Side-chain swaps in an antibody Fv directed at the toxin RelE

The target is the addiction module toxin RelE from Enterococcus, possibly a single domain of it: MGNSLYSLSIAAQVERDLKEITFYLTELGMYQTNVDQLVNNIFDGLDQLQTHPLSGSPLANKTIIPTEIRYLIIDEYLIFYEVVERAVNVYRILSSKQDFINILKLN

The starting binder is an antibody Fv: VH: QVQLVQSGAEVKKPGASVKVSCKASGYSILTYNMHWVRQAPGQGLEWMGYIYPFYGTTKYNEKFKGKATMTSDTSASTAYMELSSLRSDDTAVYYCARQRYTKRYLDYWGQGTTVTVSS VL: DIVMTQSPSTLSASVGDRVTITCKASQSISNKLAWYQQKPGKAPKLLISDASTLRSGVPSRFSGSGSGTEFTLTISSLQPDDFATYFCQQSDSDPWTFGQGTKLEIK

Predicted structure:
Amino acid sequence: MGNSLYSLSIAAQVERDLKEITFYLTELGMYQTNVDQLVNNIFDGLDQLQTHPLSGSPLANKTIIPTEIRYLIIDEYLIFYEVVERAVNVYRILSSKQDFINILKLN
Amino acid sequence: QVQLVQSGAEVKKPGASVKVSCKASGYSILTYNMHWVRQAPGQGLEWMGYIYPFYGTTKYNEKFKGKATMTSDTSASTAYMELSSLRSDDTAVYYCARQRYTKRYLDYWGQGTTVTVSS
Amino acid sequence: DIVMTQSPSTLSASVGDRVTITCKASQSISNKLAWYQQKPGKAPKLLISDASTLRSGVPSRFSGSGSGTEFTLTISSLQPDDFATYFCQQSDSDPWTFGQGTKLEIK
């Protein structure tokens, strides 16, 4: 029955975010196998959102500006997304250590 | 839900080339390898290789190196395979099929594209 | 290349029969074996992954077993919808290779 799969849409910025993350970690000397495992964990998180779109947390709890953005935590990274009808729209993947409220323009 | 829709049948003369498309919907092609498998008339299945769109890397079965070129366009959610210098023994149905990077199986397949090479 | 040899090449059976198809690898492939069903004019459909894991939506009358070099696909009570060609496929090493197929026909 497809188990109520939501469609997944990834913004072009997300591909750039991921490439920046992998480049940065490689430059810091992280072993390629660990970088690859992180990428796989992030992609498993994206798959999880297709079956459990509300498994991430509302971002509104962290902002004063109303928002429908949610985030899913994978290791030290956050997948920022929104659920619209039967679609999961992924906007950014950022480190939890970045100023993601400012980057998302929710301040 | 997850769907792979391939381009339509092609009839080509020997020496020509053909580019088969595979459009994905219901998921992002960025996160999965896209494999190509061929099936000659009345024959079994033969693995041709894959593209991994996130890294832009390809792996080819040595038999098809120089014959097949696999590419992708993540913004169009589409993978492509081009066959060059077609011969009559390239006549086959060509399938695209997806693989999660760490899983060792092909869980969804396109409907197939028939390429006929006739003189 | 790892050669995958299926037996039998053709199998005639009646509705309700128990059917077993075997697949032998030319070297150990651990459990990295999948089974596919293909009907005329259709793409293959994944039935079993990792030698024995039944995929979601596949009827429970299908089962797989084996490891190393010898594997079996079993249909416990054949139904009209099961008349098709079955392929095994190893994914232990490149190139991935398929068995030659077993055509299951109505007796």

The prefixes H: and L: denote the heavy and light chains, each numbered sequentially, and target residues carry no prefix. All structures and outcomes here come from computation, and none from an experiment.

The site is largely helical. Leu18, Val39, Phe43 and Leu46, with Ile10 from a strand, offer nonpolar surface, while Glu15, Asp36, Asn40, Asp44, Asp47 and Gln50 offer polar partners. The Fv meets them mainly through its three heavy-chain loops. Each variant is compared with the parent sequence, meaning the best design up to that point.

The first variant carries H:T31I in CDR-H1, where the threonine rests against Phe43. It is a better predicted binder and becomes the parent sequence. Isoleucine keeps Phe43 and also reaches Leu46, so trading a hydroxyl for more hydrocarbon probably suits this nonpolar patch. Elsewhere, H:Arg100 gains packing against Asp47 and H:Thr102 a hydrogen bond to Asp44.

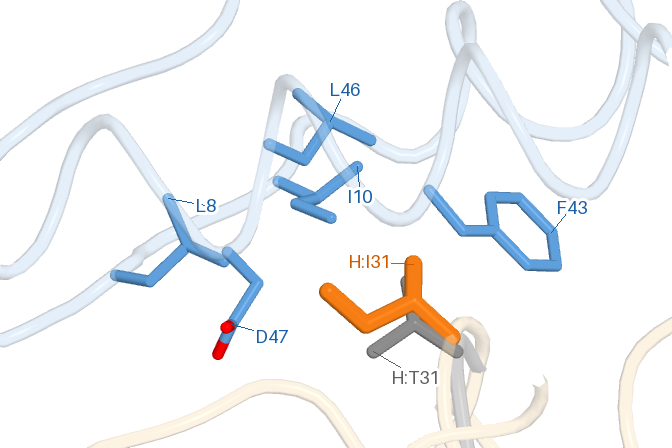
H:T31I is shown with the old side chain in gray, the new one in orange, and target residues including Phe43 and Leu46 in blue. Dashes in these pictures mark polar contacts in a single prediction; the text counts only contacts that most of the models share.

Next door, H:L30I alters a leucine that lies against Glu15. The variant ranks lower. Isoleucine still touches Glu15, so the contacts do not explain the loss, though branching nearer the backbone may fit less comfortably.

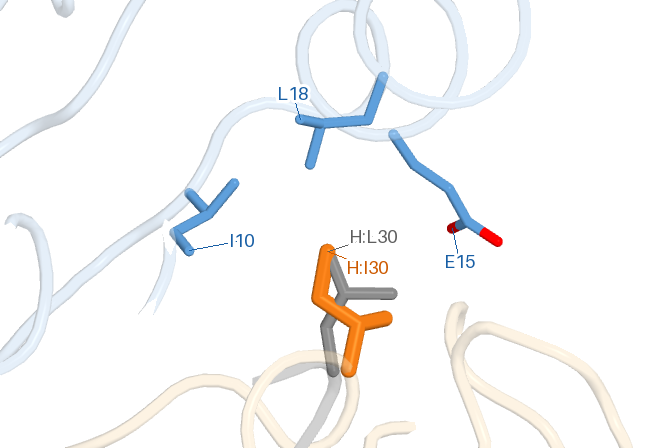
H:L30I is shown with Ile10, Glu15 and Leu18.

H:L30W replaces the same leucine beside Glu15 with a large aromatic residue. Predicted binding is reduced. Tryptophan reaches Val14, Glu15, Leu18 and Phe43, but H:Gly26 loses its backbone hydrogen bond to Gln50, H:Ser28 leaves Ile10, and H:Ile31 exchanges Leu46 for Ile10. The ring seems to win its contacts by displacing the rest of the loop.

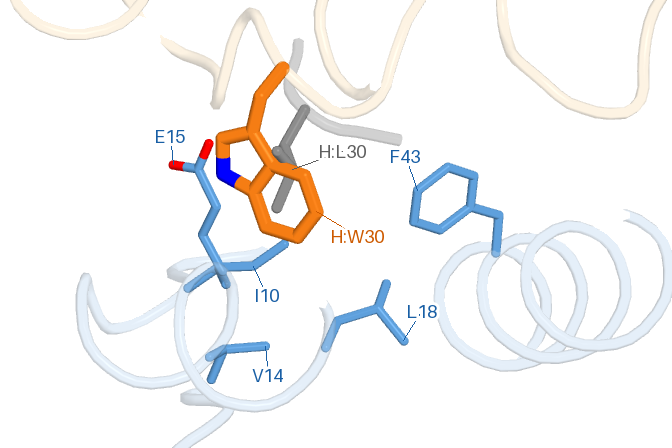
H:L30W is shown with Val14, Glu15, Leu18 and Phe43.

H:S28K and H:F54D come together. The serine touches Ile10, while the phenylalanine, in CDR-H2, sits among Leu18, Lys19, Thr22, Val39 and Phe43. The pair is predicted to be severely damaging, and no reliable bound structure emerges. Burying a carboxylate in a mostly nonpolar pocket is a likely cost, although the lysine may contribute.

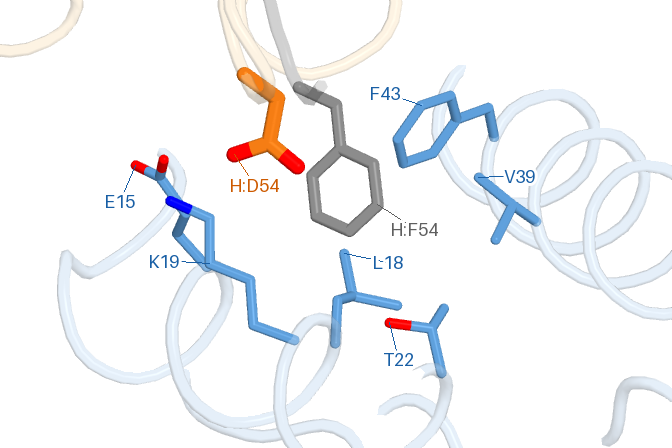
H:F54D, laid onto the parent's pose, is shown with Leu18, Lys19, Val39 and Phe43.

H:I31F puts a ring in place of the isoleucine that contacts Phe43 and Leu46. This variant is a far poorer predicted binder. Its position on the target is uncertain, but phenylalanine may be too bulky for the space.

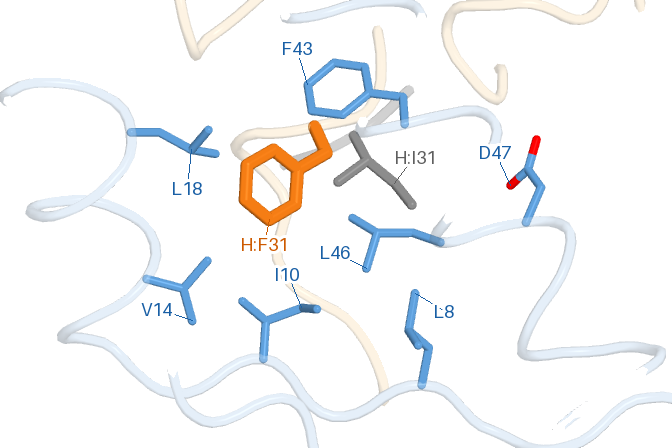
H:I31F is shown with Ile10, Phe43 and Leu46.

H:I31Y offers Phe43 and Leu46 a hydroxyl-bearing ring instead of that isoleucine. It ranks far lower and yields no dependable complex. The shared result with phenylalanine suggests that aromatic bulk fits badly here, with or without a polar tip.

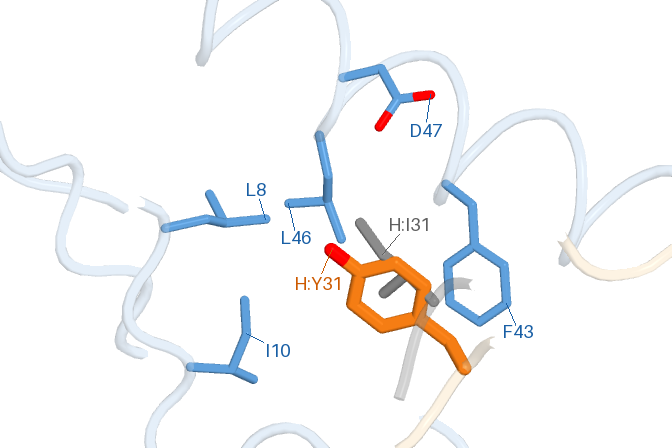
H:I31Y is shown with Phe43, Leu46 and Asp47.

H:I31V shortens the side chain facing Phe43 and Leu46 by one carbon. Predicted binding is sharply reduced, and the new contacts cannot be assigned. Valine may fall short of Leu46, although that hardly accounts for so large a loss.

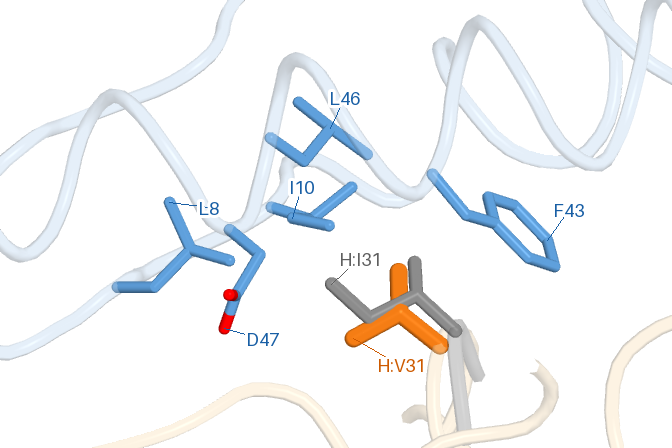
H:I31V is shown with Ile10, Phe43 and Leu46.

Another variant combines H:L30R, at the leucine touching Glu15, with H:F54H, at the ring lodged between Leu18, Val39 and Phe43. It ranks far lower, without a trustworthy bound arrangement. Arginine could in principle pair with Glu15, and histidine keeps a ring, but both add polarity where nonpolar packing may matter more. Their effects cannot be separated.

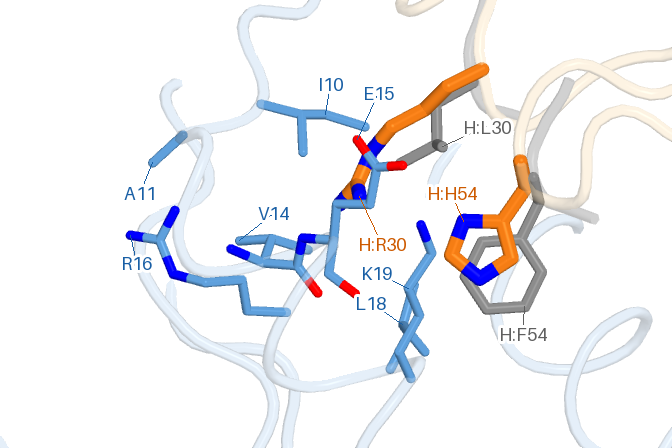
H:F54H and H:L30R, laid onto the parent's pose, are shown with Glu15, Leu18 and Lys19.

H:L30K with H:I31V changes adjacent residues that together cover Glu15, Phe43 and Leu46. The result is a far poorer predicted binder whose placement is unresolved. The valine swap causes a large loss by itself, so little can be concluded about lysine.

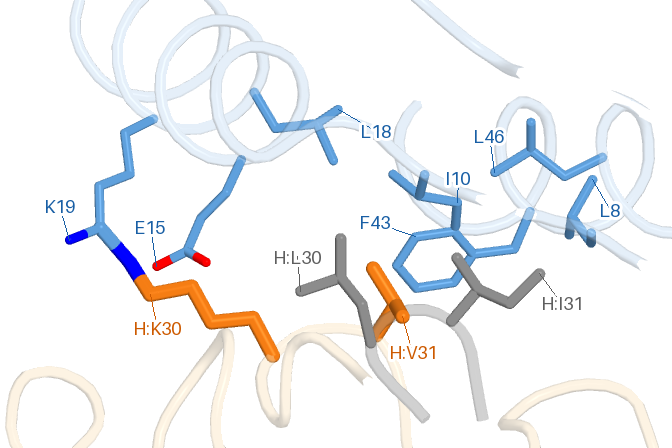
H:I31V and H:L30K are shown with Glu15, Phe43 and Leu46.

H:Y32R replaces a CDR-H1 tyrosine that hydrogen-bonds to Asp47. The swap is predicted to be tolerated, with essentially no change in rank, and the parent sequence keeps tyrosine. Arginine forms a salt bridge with Asp47 and H:Gly26 gains a backbone hydrogen bond with Leu8, while H:Thr102 loses its bond to Asp44. These changes may roughly cancel.

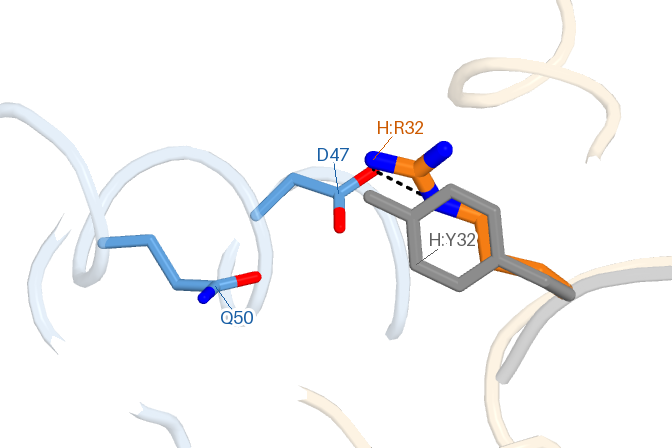
H:Y32R is shown with Asp47 and Gln50.

H:S28R and H:I31F enlarge both the serine on Ile10 and the isoleucine on Phe43 and Leu46. Predicted binding is greatly reduced, leaving no clear picture of the interface. Phenylalanine at this position is already very costly alone, so the arginine's part is unknown.

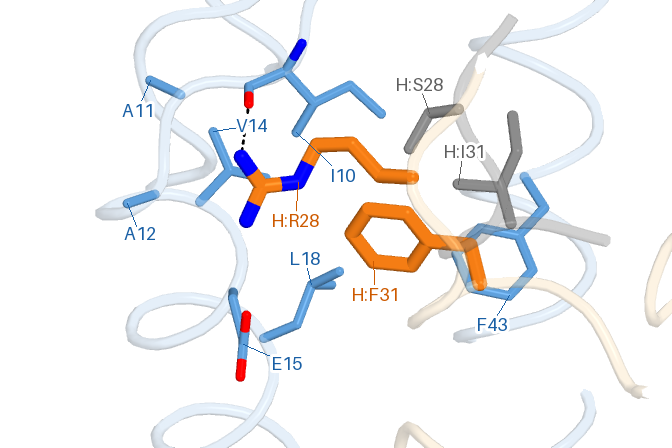
H:I31F and H:S28R are shown with Ile10, Glu15 and Phe43.

In CDR-H3, H:R100Y removes an arginine that forms salt bridges with Asp44 and Asp47. The variant ranks lower. Tyrosine hydrogen-bonds to Asp44 and to the backbone of Phe43 and Asp44, and still lies against Asp47, but neutral bonds probably cannot replace a positive charge beside two carboxylates. Although H:Tyr101 gains hydrogen bonds, those from H:Gly26 to Gln50 and H:Thr102 to Asp44 disappear.

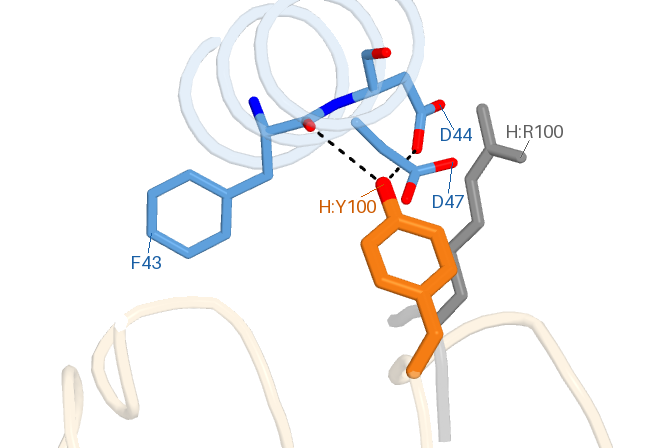
H:R100Y is shown with Phe43, Asp44 and Asp47.

H:Y52N puts a small amide in place of a CDR-H2 tyrosine that leans on Phe43. Predicted binding is improved, and the swap joins H:T31I in the parent sequence. Asparagine makes no lasting contact with the target, so the gain has no direct explanation. Removing the ring may ease crowding around Phe43, which H:Ile31 and H:Phe54 also touch.

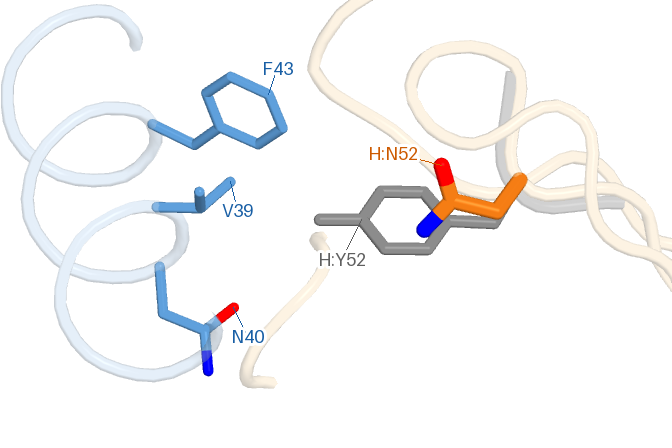
H:Y52N is shown with Val39, Asn40 and Phe43.

H:F54Q changes only the phenylalanine, which in this parent contacts Leu18, Lys19, Val39 and Phe43. It is predicted to be highly damaging, and no convincing complex forms in the model. A flexible amide is probably a poor substitute for a nonpolar ring, in keeping with the paired swaps that place aspartate or histidine here.

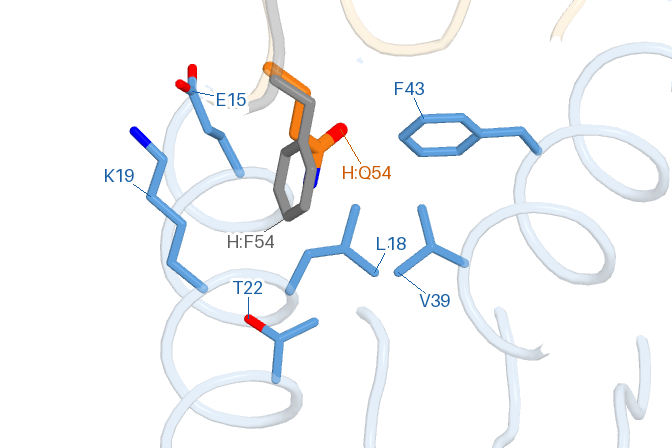
H:F54Q, laid onto the parent's pose, is shown with Leu18, Lys19, Val39 and Phe43.

H:L30Y replaces a leucine that now touches Ile10 as well as Glu15. The variant ranks far lower. Tyrosine contacts Glu15, Leu18 and Phe43, while H:Ile31 trades Asp47 for Ile10, and Gln50 bonds to H:Tyr32 instead of the H:Gly26 backbone. As with tryptophan, a ring here appears to change how the whole loop sits.

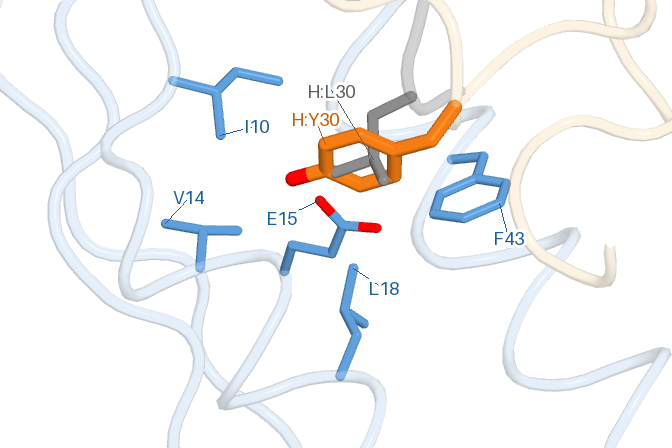
H:L30Y is shown with Glu15, Leu18 and Phe43.

H:I31T restores the starting residue where isoleucine now meets Phe43, Leu46 and Asp47. It gives a poorer predicted binder. Threonine retains only Phe43, supporting the view that isoleucine's longer nonpolar reach still matters with H:Asn52 present.

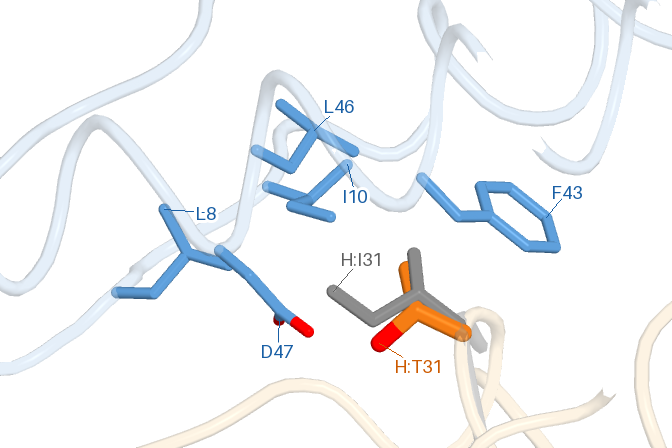
H:I31T is shown with Phe43, Leu46 and Asp47.

H:G26E and H:Y101E introduce glutamates into CDR-H1 and CDR-H3. The glycine bonds to Gln50 through its backbone, and the tyrosine lies against Asn40 and Phe43. The pair is predicted to be strongly advantageous and is carried forward. H:Glu26 keeps the Gln50 bond, rests against Ser7 and makes a backbone-to-backbone hydrogen bond with Leu8, while H:Glu101 touches only Asn40. Nearby, H:Arg100 gains a hydrogen bond to Asn40 but loses its salt bridge with Asp47, and H:Thr102 settles against Asp44. Neither glutamate forms a salt bridge with the target, so the benefit may come from engaging the strand or from reseating CDR-H3. Neither swap can be credited alone.

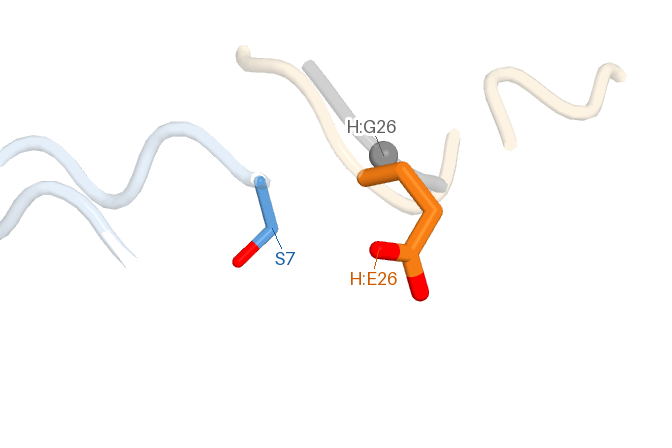
H:G26E is shown with Ser7.

The best design overall carries H:G26E, H:T31I, H:Y52N and H:Y101E, has a confidently modelled interface, and ranks far higher than the start: VH: QVQLVQSGAEVKKPGASVKVSCKASEYSILIYNMHWVRQAPGQGLEWMGYINPFYGTTKYNEKFKGKATMTSDTSASTAYMELSSLRSDDTAVYYCARQRETKRYLDYWGQGTTVTVSS VL: DIVMTQSPSTLSASVGDRVTITCKASQSISNKLAWYQQKPGKAPKLLISDASTLRSGVPSRFSGSGSGTEFTLTISSLQPDDFATYFCQQSDSDPWTFGQGTKLEIK

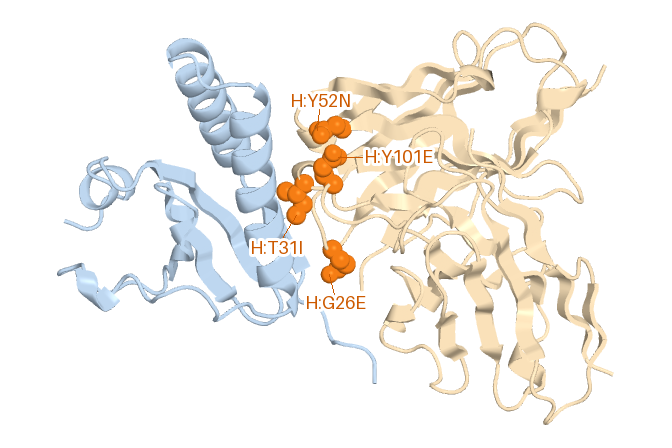
The final complex is shown with the target in pale blue, the binder in pale orange, and side chains that differ from the start as orange spheres.

The predictions favor a closely fitted nonpolar center on this target. H:Phe54 fills the pocket formed by Leu18, Lys19, Thr22, Val39 and Phe43, H:Ile31 covers Phe43 and Leu46, and H:Leu30 lies against Ile10 and Glu15. Shape appears to count alongside hydrophobicity, since even isoleucine at H:30 or valine at H:31 reduces predicted binding.

Around that center, they favor a positive side chain at H:100 beside Asp44, and a hydrogen-bond donor, tyrosine or arginine, at H:32 for Asp47. They also favor the small asparagine at H:52 and, taken together, glutamates at H:26 and H:101. H:Tyr55, the framework residue H:Thr74 and H:Thr102 supply modelled hydrogen bonds to Asp36, Glu15 and Asp44 respectively, though no variant tests them. The swaps to avoid are polar replacements for H:Phe54, tyrosine in place of H:Arg100, and aromatic rings at H:30 or H:31, even where a larger side chain would touch more of the target.